# Side-chain changes in a minibinder against a MobA-like protein

The target is a MobA-like NTP transferase domain-containing protein from Chloroflexota. The site combines largely hydrophobic helices and strands with loops rich in charged residues. All structures and outcomes described here are computed, so even plausible effects on binding remain unmeasured predictions.

Target sequence: MDAIITAGGIPRPEDPLYTYSHGDSKALIEVAGKAMIQWVLDALGDAKRVDNVIVVGLSSKSGVTCKKPIYFVSNQGRMLANIVAGVDKALELNKKSQHVLLVSSDIPALKAEMVDWLVDTCMETKDDLYYGICPRDVMEKRFPNSKRTYTKLKDIELCGADINVIHVSMATEHLDLWESLIGSRKNAFRQASMVGWDTAFQLATRSITLDDLVEKACRRIGVKGRAIIWDQAEPCMDVDKPHQLELLREDLEKQQRKSAAKARSAAKKTTKKPAKPKPEAKPIKKGSRGAKKASTLTARTKLKAGK

Starting binder: MKLTPEDAAELVADYSLDRILFPKNLSEEDEEEYEELLERFAEAYQEGDEEGLIEVAEDLMEFIERVQ

Co-folded model of the target and the binder:
Amino acid sequence: MDAIITAGGIPRPEDPLYTYSHGDSKALIEVAGKAMIQWVLDALGDAKRVDNVIVVGLSSKSGVTCKKPIYFVSNQGRMLANIVAGVDKALELNKKSQHVLLVSSDIPALKAEMVDWLVDTCMETKDDLYYGICPRDVMEKRFPNSKRTYTKLKDIELCGADINVIHVSMATEHLDLWESLIGSRKNAFRQASMVGWDTAFQLATRSITLDDLVEKACRRIGVKGRAIIWDQAEPCMDVDKPHQLELLREDLEKQQRKSAAKARSAAKKTTKKPAKPKPEAKPIKKGSRGAKKASTLTARTKLKAGK
Amino acid sequence: MKLTPEDAAELVADYSLDRILFPKNLSEEDEEEYEELLERFAEAYQEGDEEGLIEVAEDLMEFIERVQ
């Protein structure tokens, strides 16, 4: 599956990370010794299910790299236009492409195994949109004080994921619907006629379930959508605020120290075993991050302008 | 701008979906303001208060414009 990573966001003076960007892309802000986007590109490059990587909003002069074939598309000035340009590039590379990954550049804790799990989980069905969510308790357990905004429903409190899967028809055939969802208040008024007063009341009183909301929004949009419930927070932990930047710096520095310690330990064991068909390999990783089967709910569209 | 009571329901539904589809990082004060707007919507709807619904629609539109 080709991956489209959006990196066109330049912080404005009112944005919390404005002073950290120095008038450049948010994606190039350094986190634990690497550009924020470089952490994401490394995860995509290590992912077995990723083929091509398409960066929208940076040029090859940015110095970013990937183990997979990497392509650059110029910033189109709007998130939806960037997504469409990325999909057009994916179809240019492979005219038979059906699904693509949409990846934000501001999730530096993302791991390759999470990308592979998402792709495998999404390909169990034939839907147009696979929208990731993270339960509040999962998010806060991994990243205490994340200060994420949660949506509160009857049965769950959740935040949206920053890595999702779409069918290419979402960018080619449903563009008007996407412009309606992310557009101005003018577009908002055209859509509510299908939702009704009872749904608005249920939303306001937190008396609608995730499943019911997903079903109603899919009917309104006219697409097949599926919610993907994460048991890991990293795909949903974006960096928008200074404290989140510091949280991710500390987390990734800690991981770098652990990786360096494991590398030194593995090198010692290798030099002690001079022989033979297979030296005794040691488990280098003892993480409990086993992939879970997706909790399958009908998903919603994710097309977001700048994080 | 001339808003209707129906506009309040449309704004509540559309912004609720927008918050799911486009992850947000709002302040505690902004989250409190939003929750107050939702409470005002629910009360005005239950009471059939059309003026209250128009006021909520106006305030919610201003809120959404400010925090987007």

The binder has 68 residues and three helices. Each round changes the current lead, which is replaced only when predicted binding improves. Residues numbered above 68 always belong to the target.

## The binder helices and their connecting loop

Round 1 introduces Glu10Asp, Ser16Asn and Met61Glu. Binder Glu10 rests against target Phe189 and Ala192, Ser16 against Leu203, and Met61 against Phe189. Evaluating the variant suggests poorer predicted binding. Asp10 and Glu61 both lose Phe189, while Asn16 keeps Leu203. Uncovering the aromatic ring may contribute, although no change is isolated.

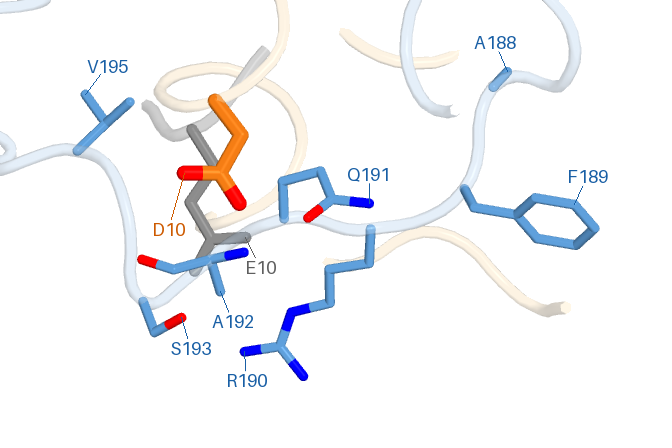
Glu10Asp, with the old side chain in gray, the new one in orange and target residues, including Phe189 and Ala192, in blue. These views use one predicted model apiece and draw its polar contacts as dashes; some don't hold up in repeat predictions, and the text doesn't count them.

Round 2 tests Tyr34Phe, at a second-helix position with no stable target contact. The change does essentially nothing to predicted binding and is not retained. Phe34 makes no lasting contact either, so the hydroxyl appears dispensable.

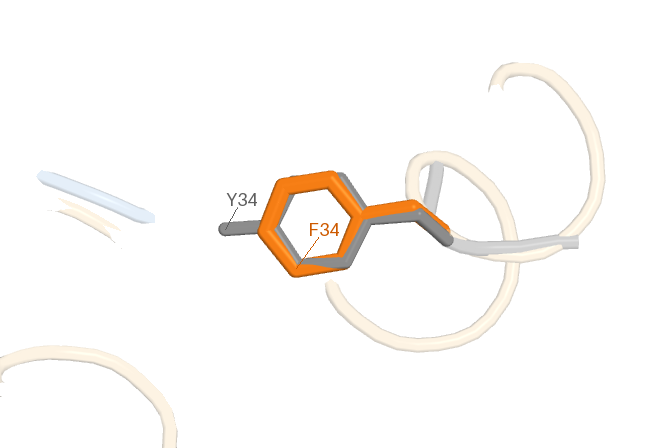
Tyr34Phe, with no target residue near enough to be drawn.

Round 3 combines Glu6Tyr, Ala13Glu and Ser16Arg in the first helix, where the original residues touch Trp197, Val195 and Leu203, respectively. Predicted affinity comes out far behind the current lead. The binder cannot be placed reliably, so its new contacts are unknown. Larger, charged side chains at 13 and 16 plausibly suit their nonpolar neighbors poorly.

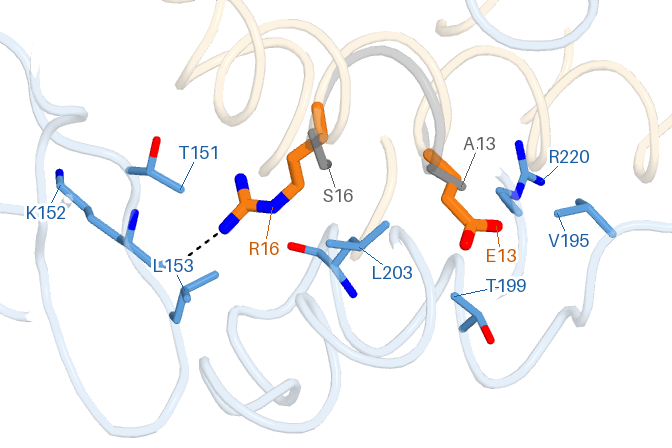
Ala13Glu and Ser16Arg, shown with target Val195, Thr199, Leu203 and Arg220.

Round 4 pairs Phe22Met with Leu38Lys. Phe22, in the connecting loop, lies against Ile182, and Leu38, in the second helix, against Ala204. With both applied, binding is expected to be reduced. Met22 keeps Ile182 and adds Met79, while Lys38 keeps Ala204 but sits near positively charged Arg206. Repulsion there may matter, as may the loss of a backbone hydrogen bond between binder Lys24 and Thr149.

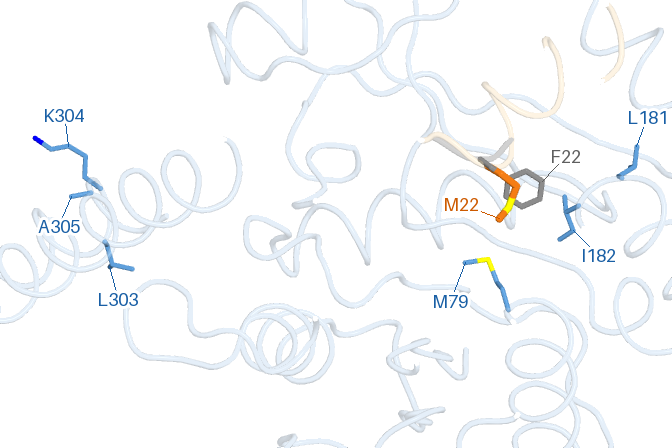
Phe22Met, shown with target Met79, Leu181 and Ile182.

Round 5 introduces Glu6Asp and Glu31Arg. Glu6 leans on Trp197, whereas Glu31, in the second helix, only grazes Thr149. The calculation suggests poorer binding. Neither new residue holds a target contact, and the binder shifts position. Aspartate may be too short to reach the tryptophan, although Arg31 could also be responsible.

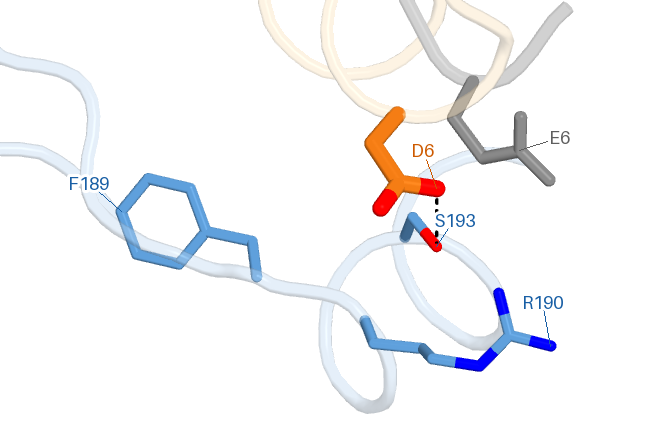
Glu6Asp, with the old binder overlaid on the new pose near target Phe189, Arg190 and Ser193.

Round 6 combines Ala13Leu, Glu39Lys and Gln68Asp. Ala13 touches Val195, Glu39 has no regular target partner, and the terminal Gln68 brushes target Arg12. Their joint effect is to improve predicted binding, and the variant becomes the current lead. Leu13 reaches Thr199 and Arg220, Asp68 and binder Asp18 form salt bridges with Arg185, and Lys39 remains unengaged. Fuller packing and charge pairing could each contribute.

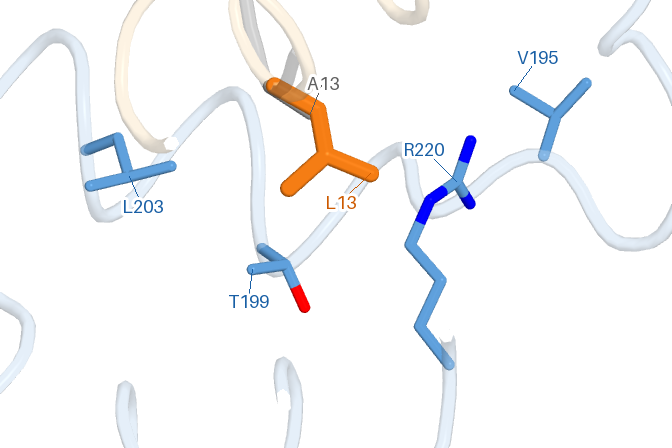
Ala13Leu, shown with target Val195, Thr199, Leu203 and Arg220.

## The loop and the helix leading into it

Round 7 tests Glu6Phe and Pro23Ser. Glu6 now touches Val195 and Trp197, and loop residue Pro23 sits against Gly160. Modelled affinity falls behind the current lead. Phe6 keeps only Trp197. Ser23 gains hydrogen bonds to Arg148 and the Gly160 backbone, but binder Phe22 loses Ile182 and Asn25 loses its bond to Asp238. Proline's rigidity may help position these neighbors.

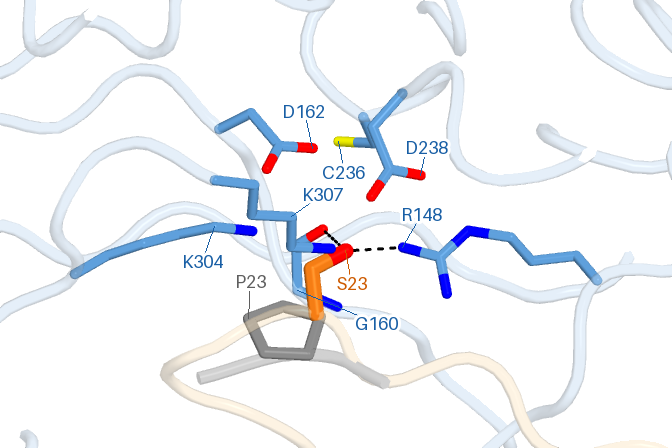
Pro23Ser, shown with target Arg148, Gly160 and Asp238.

Round 8 pairs Asp7Glu with Ser16Phe, replacing first-helix residues that contact Phe189 and Leu203, respectively. With these changes, predicted binding is greatly reduced. Glu7 only skims Phe189. Phe16 keeps Leu203, but binder Val12 loses Ala200 and Leu13 trades Arg220 for Ala200. A bulky ring at 16 may disturb how the helix sits, which would fit the earlier variants containing asparagine and arginine there.

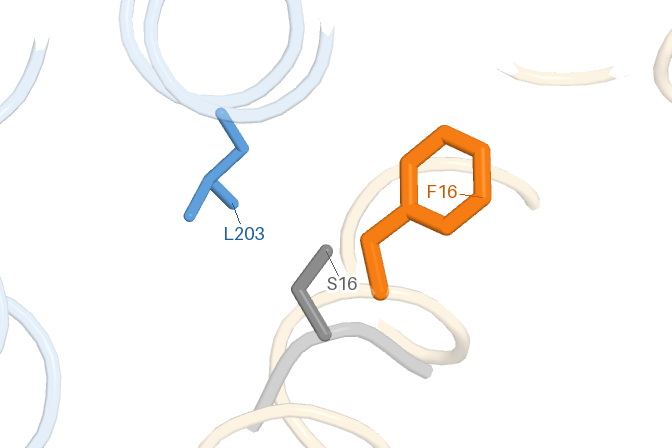
Ser16Phe, shown with target Leu203.

Round 9 tests Asn25Asp alone. In the loop, Asn25 hydrogen-bonds to Arg148, Asp238 and Asp240, and through its backbone to Lys241. The prediction suggests better binding, and the change is carried forward. Asp25 forms a salt bridge with Arg148 and hydrogen bonds with Gln244 and the Thr149 backbone. These apparently outweigh repulsion from nearby Asp238 and Asp240.

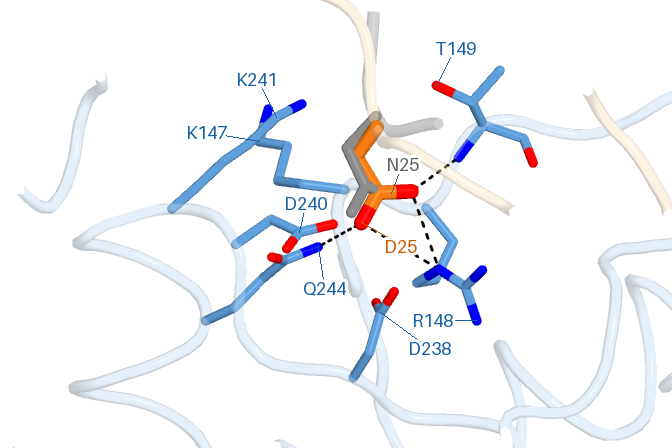
Asn25Asp, shown with target Arg148, Thr149, Asp238, Asp240, Lys241 and Gln244.

Round 10 combines Phe22Ile, Leu26Lys and Glu31Lys. Phe22 now rests on Met79, the Leu26 backbone hydrogen-bonds to Thr149 and Lys241, and Glu31 lightly touches Thr149 and Tyr150. The effect is to reduce predicted binding sharply. Lys31 settles against Thr149, but Ile22 has no stable partner and Lys26 loses both backbone bonds. A loosened loop is a likely explanation.

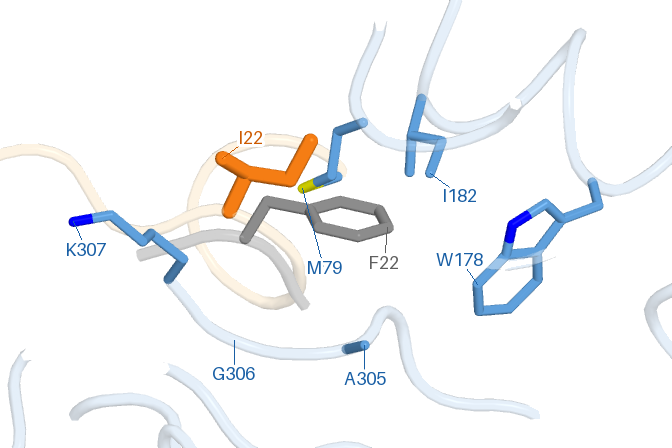
Phe22Ile, shown with target Met79, Trp178 and Ile182.

## The helical face and the C-terminus

Round 11 introduces Glu10Val and Asp68Tyr. In the current lead, Glu10 forms a salt bridge with Arg220, and Asp68 no longer has a consistent partner. Computed affinity comes out ahead, and both changes are kept. Val10 only grazes Ser184 and Arg220, while the Tyr68 backbone hydrogen-bonds to target Arg12. These contacts do not readily explain the gain.

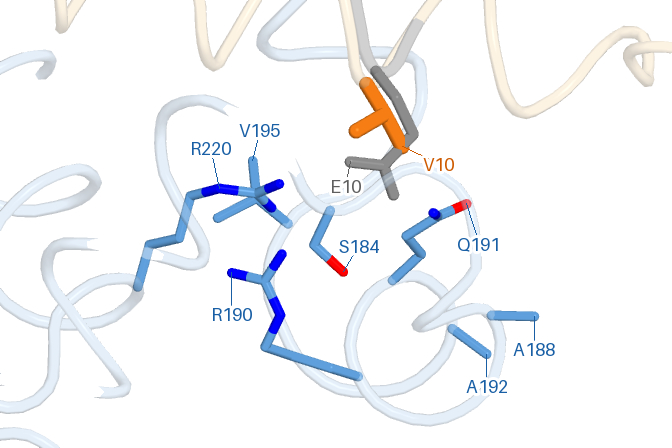
Glu10Val, shown with target Ser184, Ala192 and Arg220.

Round 12 combines Val12Trp, Leu13Ile and Ser27Asp. Binder Val12 contacts Ala200, Leu13 contacts Thr199 and Arg220, and loop residue Ser27 brushes Lys241. With all three applied, binding is expected to weaken. Ile13 adds Gly196 and Ala200 to its partners, and Asp27 stays peripheral. Binder Trp12 loses Ala200 and scarcely meets Leu203, suggesting that it is too large for the space valine occupies.

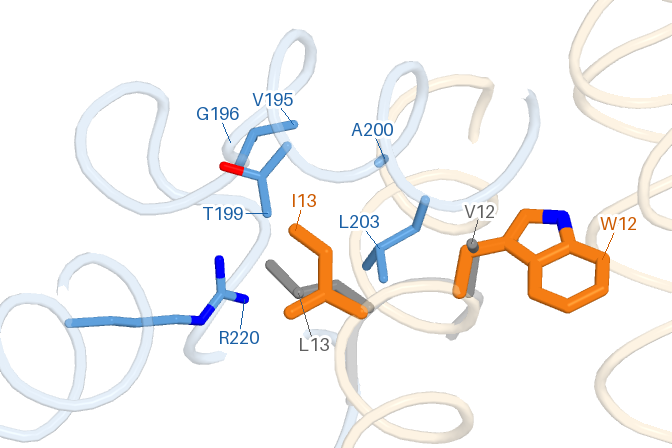
Leu13Ile and Val12Trp, shown with target Thr199, Ala200, Leu203 and Arg220.

Round 13 pairs Arg19Leu with Phe41Leu. Arg19, in the first helix, skims Thr149 through Thr151, while Phe41, in the second, nestles against Trp197, Ala200 and Ala204. Modelling suggests much poorer binding. Leu19 remains marginal, Leu41 hardly reaches the ring's former partners, and binder Leu17 and Ile20 lose some packing. Leucine probably underfills the space at 41, although losing Arg19 may also count.

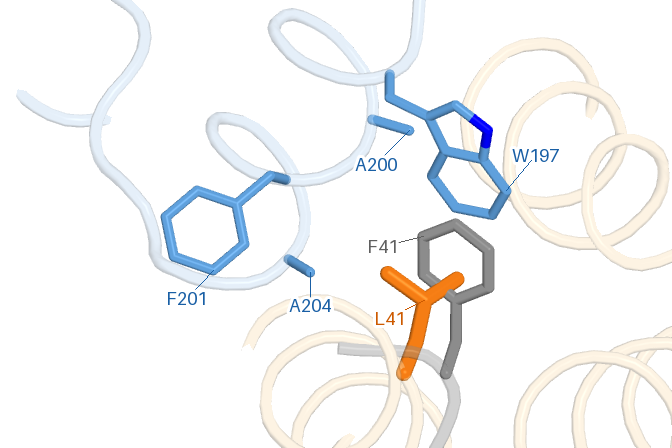
Phe41Leu, shown with target Trp197, Ala200, Phe201 and Ala204.

Round 14 tests Leu13Tyr, Glu31Gln and Glu35Asp. Leu13 touches Thr199 and Arg220, Glu31 rests on Thr149, and Glu35 forms salt bridges with Lys152 and Arg206. Predicted affinity comes out about even, so the current lead stands. Tyr13 adds Gly196, Leu203 and a hydrogen bond to the Lys216 backbone, whereas Gln31 loosens from Thr149 and Asp35 keeps only Arg206. Gains and losses may cancel.

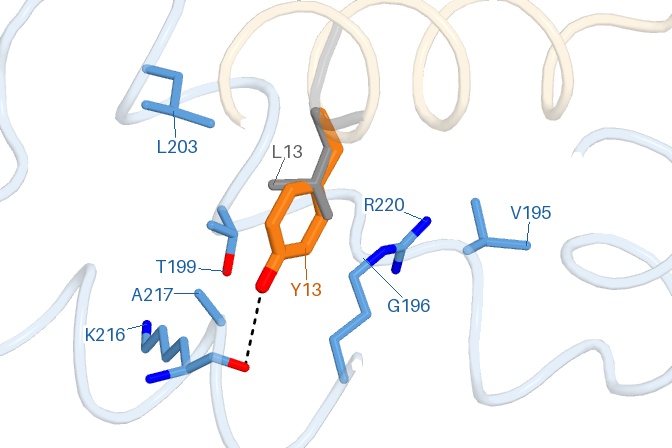
Leu13Tyr, shown with target Thr199, Leu203, Lys216 and Arg220.

## The interface as a whole

The best design is the lead from round 11, which is predicted to bind far better than the start. It differs from the starting binder by Glu10Val, Ala13Leu, Asn25Asp, Glu39Lys and Gln68Tyr.

Final binder: MKLTPEDAAVLVLDYSLDRILFPKDLSEEDEEEYEELLKRFAEAYQEGDEEGLIEVAEDLMEFIERVY

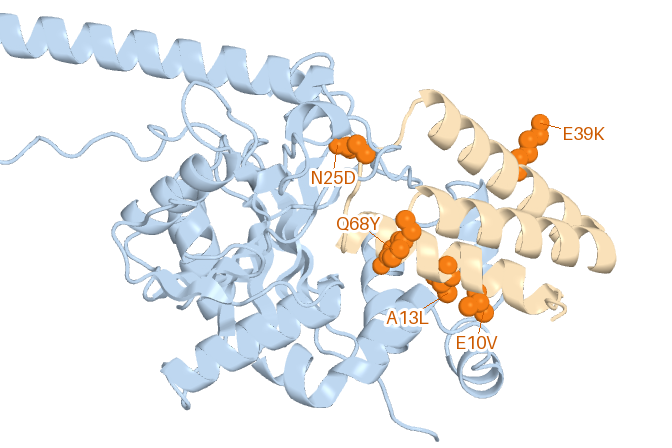
The final complex, with the target in pale blue, the binder in pale orange and side chains that differ from the start as orange spheres.

The predictions favor a hydrophobic face against the target helix spanning Trp197 to Ala204. It is formed by aromatic Phe41 and Tyr45, Leu38, compact Val12, leucine at 13 and a small residue at 16, with Glu6 resting on Trp197. Binder Leu17, Ile20 and Leu21, never varied here, extend this face toward Leu213 and Tyr131.

In the loop, the predictions favor Phe22, Pro23, Leu26 with its backbone bonds intact, and aspartate at 25 opposite Arg148, the only gain traced to a single change. Nearby, Glu35 complements Lys152 and Arg206. Features to avoid, all inferred from combined changes, are bulk at 12 or 16, negative charge at 13, positive charge at 31 or 38, and loss of the rings at 22 or 41.